The starting design is a 115-residue nanobody directed at a DUF1330 domain-containing protein from an Alphaproteobacteria bacterium.

Target: MAAFLIVHRRNITDSETLKEYAKGVESTIKAFGGEVVVRSDNFDVLEGHWTPGKKHVDSRPERITVVKFPDMPALKSWYDSDQYAEFKVIRQSSSDSDVVAVQGDDLR

Starting design: QVQLVESGGGLVQAGGSLRLSCAASGFTFEPYVMAWYRQAPGKEREWVAAIFRRLRLIKYADSVKGRFTISRDNAKNTVYLQMNSLKPEDTAVYYCYVYSGRQYWGQGTQVTVSA

A model of the two together, with the target as the first chain:
Amino acid sequence: MAAFLIVHRRNITDSETLKEYAKGVESTIKAFGGEVVVRSDNFDVLEGHWTPGKKHVDSRPERITVVKFPDMPALKSWYDSDQYAEFKVIRQSSSDSDVVAVQGDDLR
Amino acid sequence: QVQLVESGGGLVQAGGSLRLSCAASGFTFEPYVMAWYRQAPGKEREWVAAIFRRLRLIKYADSVKGRFTISRDNAKNTVYLQMNSLKPEDTAVYYCYVYSGRQYWGQGTQVTVSA
């Protein structure tokens, strides 16, 4: 069953570097059978308490990314891979992120 | 065993210079990332500068850009931080960071900049 990486990114401090590396990171994702299905700054908060401009865990993310992997082992292998390593450090140094791996189920 | 040994810290007057060194040993693969972080008293550790080997990229925090230069000597597996035009707000413990399969941290070297 598919697994999903969900990233909420806040306080992006170096958007030019992150744009450059967003292009490069996708090849590392594809190498582990993954695909980016969402990467967006354009989303609406329909319910909840995210507030714009605040620097805390309740602030609205500046970007939401969703990456689909064929399974959880593939996702975790990519996350810990040498191929992703430099991009991981770039993300961590250029923003505050919540990064979760979500086990998908067989919904139809 | 992986070892990171920082040196070159000390006391310096504002406007002065210091050069930090971090000798890295015990890696089975050449490190992908070599970086410096710092932590001032009562503050969280913050990133200062990094070399990304595979991406051929060098990054600096805005607060040190133009004053600090990170470099490496591949033959010695050593990373340097040249710190010029030092300010009292640069006072911190400076930590060497290496990523090679996992994160490795040095024990830190104290830099103190007096007014």
């Amino acid at each position: 069953m598919a697994a999903f990486l969900i990233v909420h990114r806040r306080n992006i401090t170096d958007s030019e570097t992150l744009k450059e590396y967003a292009k490069g990171v996708e090849s590392t994702i594809k190498a582990f059978g993954g695909e980016v299905v969402v990467r967006s700054d354009n989303f609406d908060v329909l319910e909840g308490h995210w507030t714009p401009g605040k620097k805390h865990v309740d602030s609205r993310p500046e970007r939401i990314t969703v990456v689909k992997f064929p399974d959880m082992p593939a996702l975790k292998s990519w996350y810990d891979s040498d191929q992703y390593a430099e991009f991981k450090v770039i993300r961590q140094s250029s923003s505050d992120s919540d990064v979760v791996a979500v086990q998908g189920d067989d919904l139809r | 065993q992986v070892q990171l040994v920082e040196s070159g810290g000390g006391l310096v007057q504002a406007g002065g210079s210091l050069r930090l060194s971090c000798a890295a040993s015990g890696f089975t693969f050449e490190p992908y990332v070599m970086a410096w972080y710092r932590q001032a008293p009562g503050k969280e550790r913050e990133w200062v500068a990094a070399i990304f080997r595979r991406l051929r990229l060098i990054k600096y925090a805005d607060s040190v850009k133009g004053r600090f230069t990170i470099s490496r000597d591949n033959a010695k597996n050593t990373v340097y931080l040249q710190m010029n035009s030092l300010k009292p707000e640069d006072t911190a413990v400076y930590y060497c960071y290496v990523y090679s399969g996992r994160q490795y941290w040095g024990q830190g070297t104290q830099v103190t900049v007096s007014a």

Every structure and binding effect described here is a computational prediction, not a measurement. Numbering runs sequentially along each chain, without an antibody scheme.

The nanobody sits against a largely helical face. Its Tyr32, Val33 and CDR2 residues 52 to 55 gather around target Glu86, with Val33 and Phe52 also covering target Val89. To one side, binder Leu55 and Leu57 lean on target Tyr21, while elsewhere binder Trp47 meets target Ser93.

## Step 1: F52Y and Y99Q

In silico, F52Y with Y99Q should sharply lower affinity relative to the starting design. Binder Phe52 lies against target Glu86, Val89 and Ile90, and binder Tyr99 against target Ala85. The variant cannot be placed reliably. More polar side chains may suit this mostly nonpolar patch poorly, though neither mutation can be singled out.

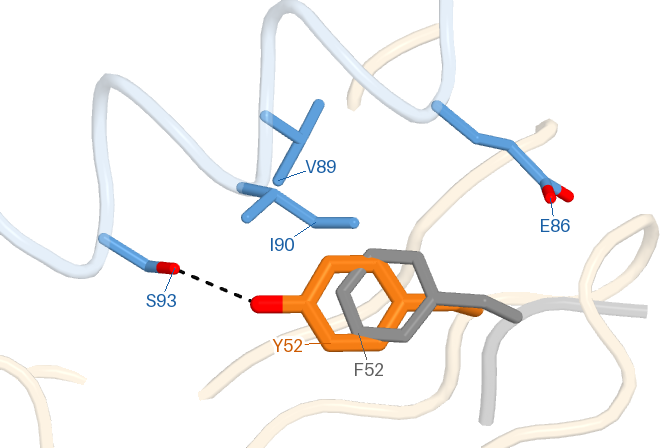
F52Y is shown with the old side chain gray, the new one orange, and target Glu86, Val89, Ile90 and Ser93 blue. Throughout, dashed lines are the polar contacts of just the one model drawn; only those that persist from model to model count as bonds in the text.

## Step 2: L57G and K59Y

With L57G and K59Y, the predicted interaction is severely undermined. The binder gives up the leucine touching target Tyr21 and the lysine that forms a salt bridge with target Asp14. No convincing pose emerges to show which change matters.

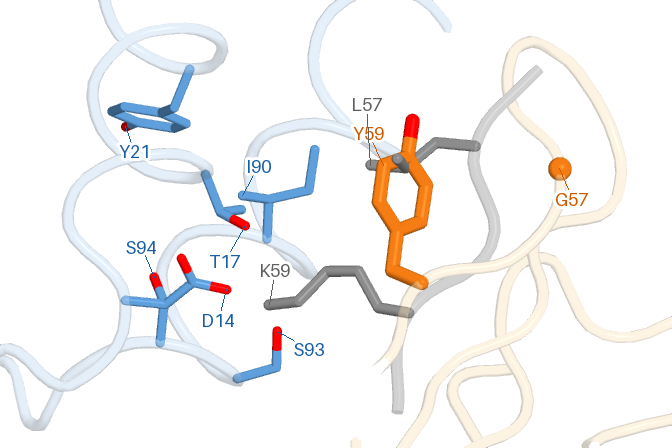
K59Y and L57G appear with target Asp14, Thr17, Tyr21, Ile90, Ser93 and Ser94.

## Step 3: Y32A and F52H

Set against the starting design, the Y32A and F52H variant shows inferior computed binding. Its placement is uncertain, but alanine cannot supply the tyrosine's hydrogen bond to target Asp82, and histidine offers target Val89 and Ile90 a smaller, more polar ring.

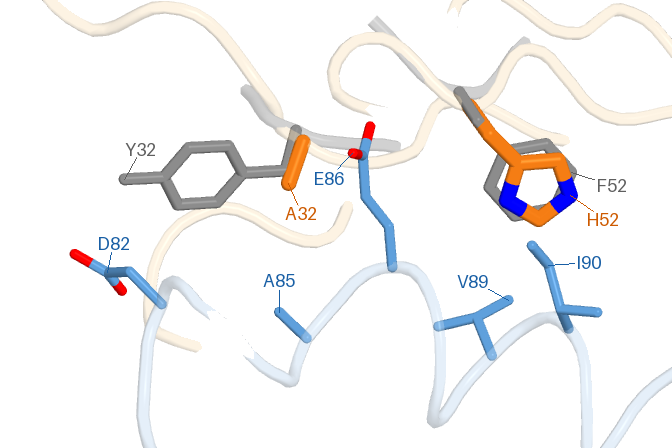
F52H and Y32A are laid onto the earlier pose beside target Asp82, Ala85, Glu86, Val89 and Ile90.

## Step 4: L55P

Carrying L55P, the binder is expected to attach far less firmly. Its Leu55 nestles against target Tyr21, Glu86 and Phe87, and hydrogen-bonds to Glu86 through the backbone. Proline lacks an amide hydrogen and constrains the loop, which could explain why no clear pose remains.

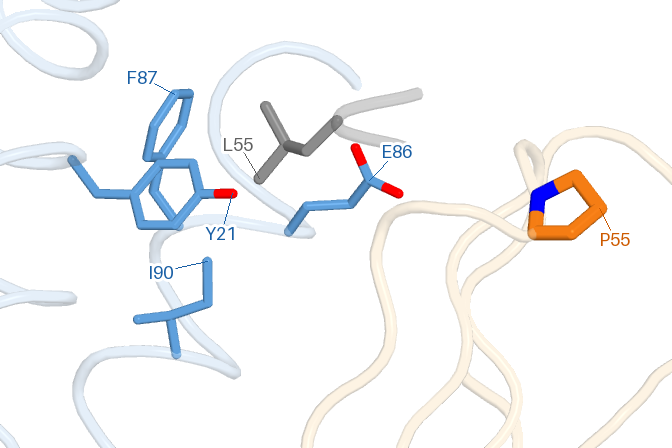
L55P is superimposed on the earlier pose with target Tyr21, Glu86, Phe87 and Ile90.

## Step 5: L55N and L57I

In the model, L55N with L57I should lower affinity. Both leucines touching target Tyr21 are replaced, one by a polar amide and the other by a beta-branched isomer. Either might fit the aromatic ring less well, but the new geometry is too uncertain to tell.

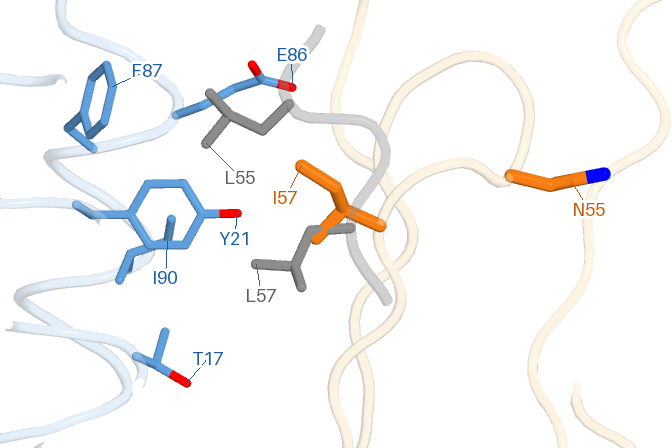
L55N and L57I are laid onto the earlier pose near target Thr17, Tyr21, Glu86, Phe87 and Ile90.

## Step 6: L57G

Due to L57G alone, the modelled interaction is greatly reinforced, making this the best design so far. The leucine's contact with target Tyr21 disappears and the nanobody shifts. Its framework Tyr37 and Trp47 now reach target Gln92, Tyr37 with a hydrogen bond, while its Tyr32 and Phe52 draw back from target Glu86, and Tyr32 from target Asp82 too.

Glycine makes no lasting contact, so the gain probably comes from the room or flexibility it allows. The result also points to K59Y as the liability in step 2.

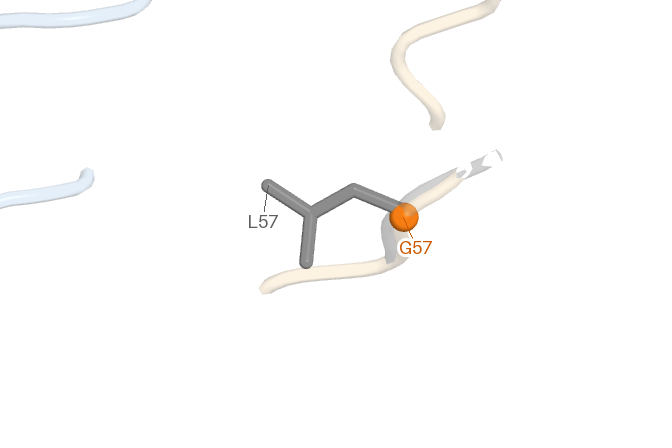
L57G is shown with the old binder laid onto the new pose and no target residue near enough to draw.

## Step 7: Y99S

Compared with the Gly57 design, the Y99S variant is far inferior in predicted binding. In the shifted pose, binder Tyr99 rests on target Ala85 and Glu86 and hydrogen-bonds to the backbone of Asp82. Serine only grazes the first two and appears too short to make the bond.

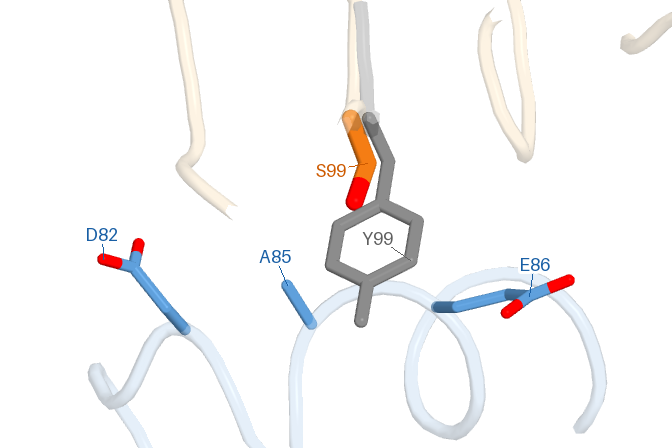
Y99S appears beside target Asp82, Ala85 and Glu86.

## Step 8: F52H

With F52H, the binder is predicted to hold on much less firmly. Its Phe52 now covers target Val89, Ile90 and Ser93, whereas histidine yields no dependable pose. This single mutation suggests that the patch needs a nonpolar ring.

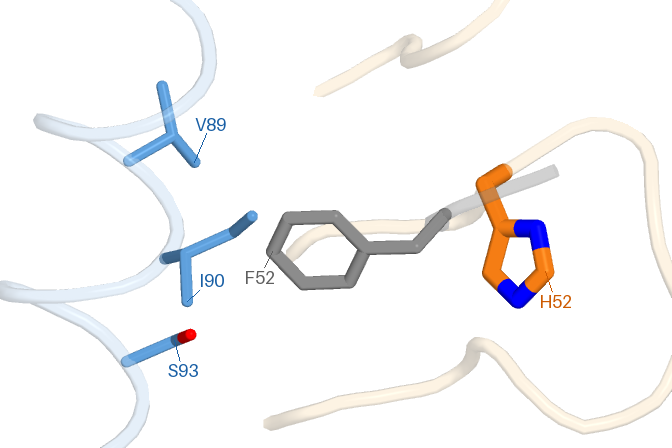
F52H is overlaid on the earlier pose with target Val89, Ile90 and Ser93.

## Step 9: Y32F and R53L

In silico, Y32F with R53L should greatly reduce affinity. Binder Phe32 sits more fully on target Glu86 than the tyrosine does, and position 53 has no stable contact either way. The losses lie nearby: binder Arg54 drops its salt bridge to target Glu86, and binder Val33 and Leu55 leave target Val89 and Ile90, respectively. The loops may be settling differently.

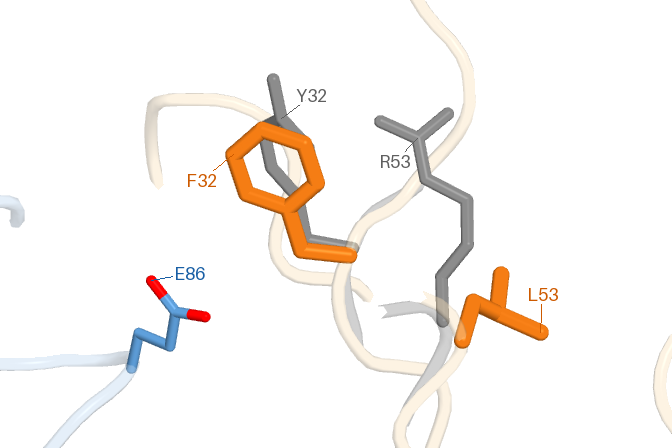
Y32F and R53L are shown with target Glu86.

## Step 10: R54H and R102N

R54H and R102N together badly undermine the computed interaction. Binder Arg54 pairs with target Glu86, and binder Arg102 lies against target Asp82. The variant has no trustworthy pose, plausibly because two positive charges are withdrawn from an acidic surface.

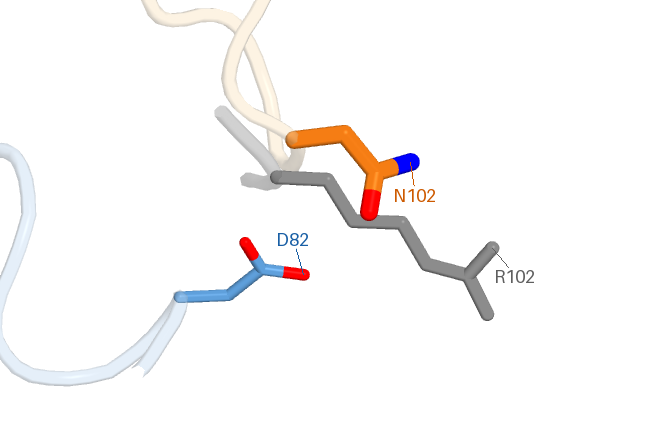
R102N appears beside target Asp82.

## Step 11: V33F

Against the best design so far, the V33F variant shows much poorer modelled binding. Binder Val33 fits against target Glu86 and Val89 in the middle of the interface. A phenyl ring is probably too bulky there, and the variant finds no well-defined seat.

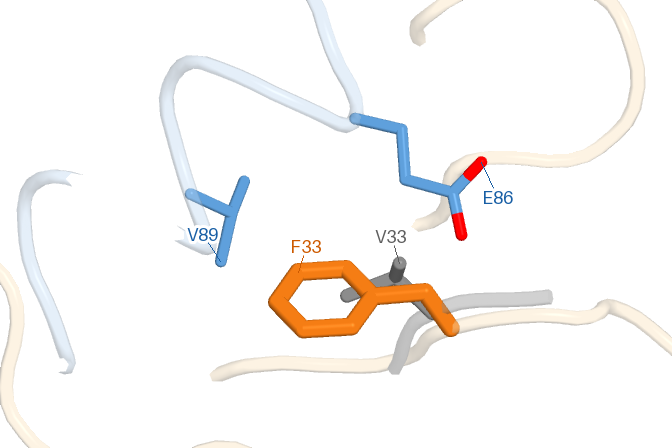
V33F is laid onto the earlier pose next to target Glu86 and Val89.

## Step 12: V33A and F52Y

Carrying V33A and F52Y, the binder is expected to attach far more loosely. Both original residues touch target Val89, and their replacements cannot be positioned with confidence. Alanine may leave a cavity, or the tyrosine hydroxyl may be buried without a partner.

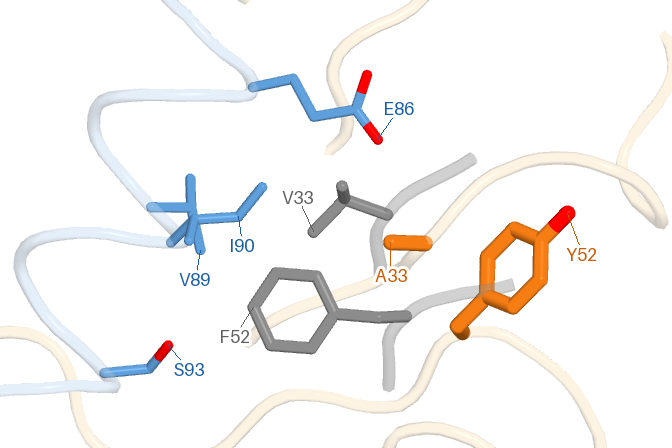
F52Y and V33A are superimposed on the earlier pose with target Glu86, Val89, Ile90 and Ser93.

## Step 13: G57L and Y99G

By calculation, G57L with Y99G should lower affinity steeply. The restored leucine finds no stable partner, and glycine forfeits the tyrosine's hold on target Asp82, Ala85 and Glu86. New hydrogen bonds from binder Arg102 and Gln103 to target Asp82 and Lys88 apparently do not compensate. Steps 6 and 7 make both mutations suspect.

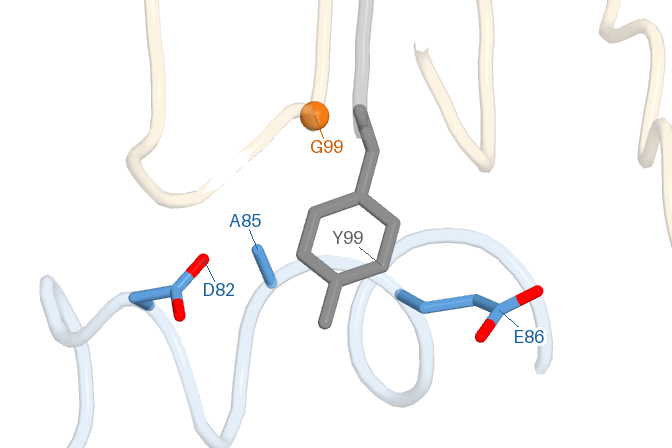
Y99G is shown with target Asp82, Ala85 and Glu86.

## Step 14: Y97F and Q103T

With Y97F and Q103T, the predicted interaction is greatly weakened. Binder Tyr97 touches target Val89, while binder Gln103 hydrogen-bonds to the target backbone at Asp80 and Ser81. Threonine probably lacks that reach, but with the pose unresolved, the missing tyrosine hydroxyl could matter too.

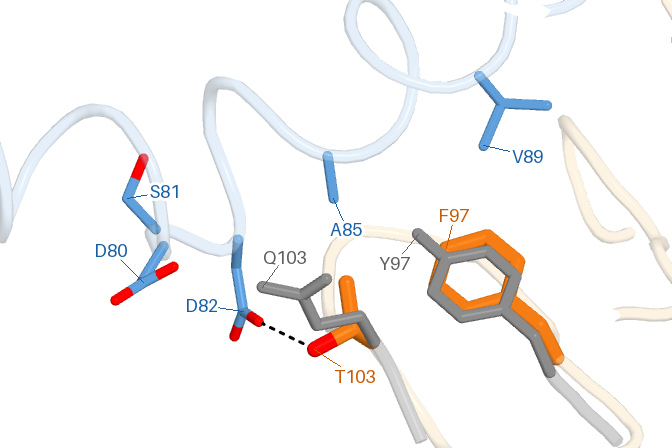
Q103T and Y97F appear with target Asp80, Ser81, Asp82, Ala85 and Val89.

## Step 15: Y32F and G57E

The Y32F and G57E variant proves superior to the Gly57 design in computed binding, and becomes the best design so far. Where glycine offers no contact, binder Glu57 hydrogen-bonds to target Ser15 and lies against Leu18. Binder Leu55 leaves target Ile90, and binder Asp62 moves away from the like-charged target Asp96. Binder position 32 only brushes target Glu86 before and after, so the glutamate seems the likelier contributor, although it is not tested alone.

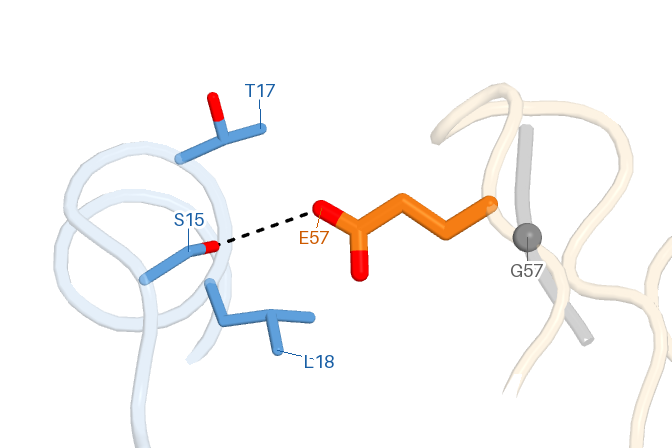
G57E is shown beside target Ser15, Thr17 and Leu18.

## Step 16: R53L and R56G

Carrying R53L and R56G, the binder is predicted to attach about as firmly, and the pair is not kept. Neither position engages the target steadily, before or after. Nearby changes seem to balance: binder Phe32 and Phe52 gain packing, including on target Tyr21 and Leu18, while binder Val33 and Gln103 let go of target Glu86 and Ser81, respectively.

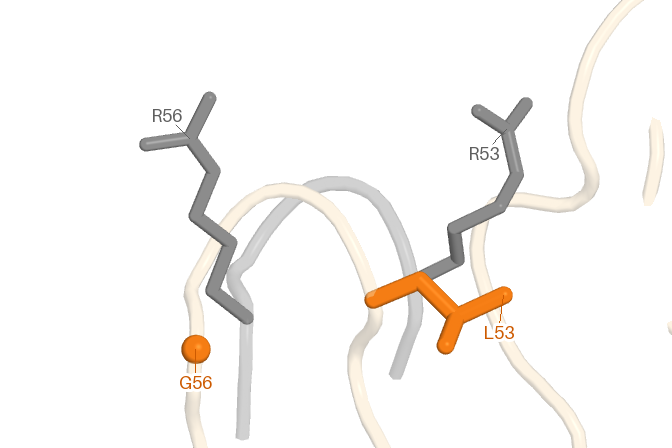
R53L and R56G are shown with no target residue close enough to draw.

## Step 17: M34L and R53L

In silico, M34L with R53L should raise affinity over the step 15 design, and both are kept. Neither site has a lasting target contact in either design, yet binder Lys59 gains a hydrogen bond to target Thr13. The contacts do not explain how, or which mutation is responsible.

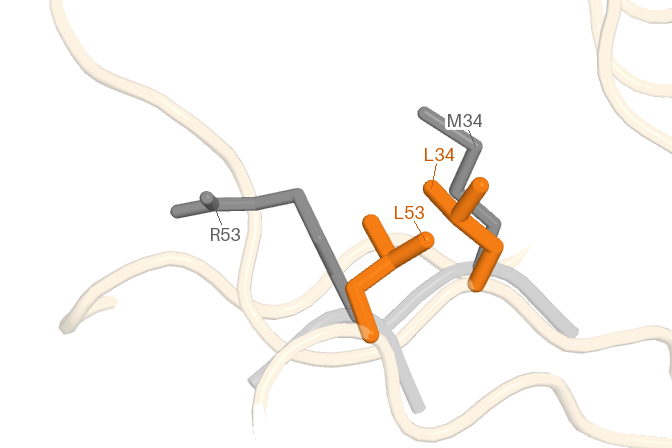
M34L and R53L appear with no target residue within drawing range.

## What the target wants

The best design overall comes from step 17. It carries Y32F, M34L, R53L and L57E, the last by way of glycine, and its predicted binding is far better than that of the starting design.

Final design: QVQLVESGGGLVQAGGSLRLSCAASGFTFEPFVLAWYRQAPGKEREWVAAIFLRLREIKYADSVKGRFTISRDNAKNTVYLQMNSLKPEDTAVYYCYVYSGRQYWGQGTQVTVSA

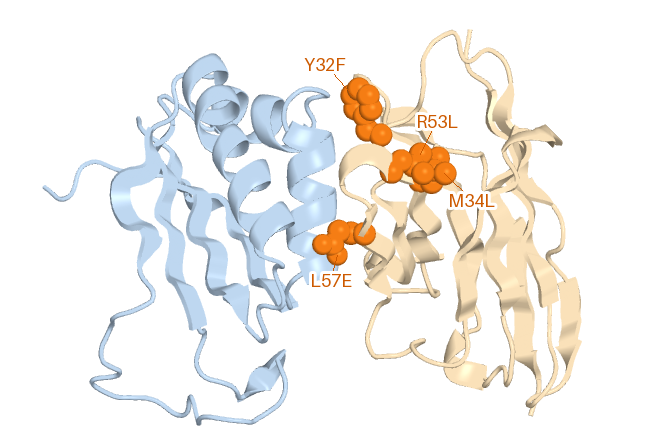
The final complex shows the target in pale blue, the binder in pale orange, and side chains that differ from the start as orange spheres.

The final interface is modelled with confidence. At its center, the predictions favor closely fitted nonpolar side chains: a compact binder Val33 on target Val89, and binder Phe52 across target Val89, Ile90 and Ser93. Binder Leu55 covers target Thr17 and Tyr21, while framework Tyr37 and Trp47, never varied, meet target Gln92.

Along target Asp80 to Glu86, they favor long binder side chains that can hydrogen-bond or offer positive charge. The case is clearest for Tyr99, since Arg54, Arg102 and Gln103 are changed only in pairs. Toward target Thr13, Ser15 and Leu18, they favor binder Lys59, with glycine or glutamate in place of leucine at 57.

On the binder, the predictions argue against bulk at 33, a polar ring at 52, proline at 55 and a short side chain at 99. Peripheral mutations are best judged in context: Y32F and R53L fare very poorly together alongside Gly57, yet both belong to the best design, alongside Glu57 and Leu34.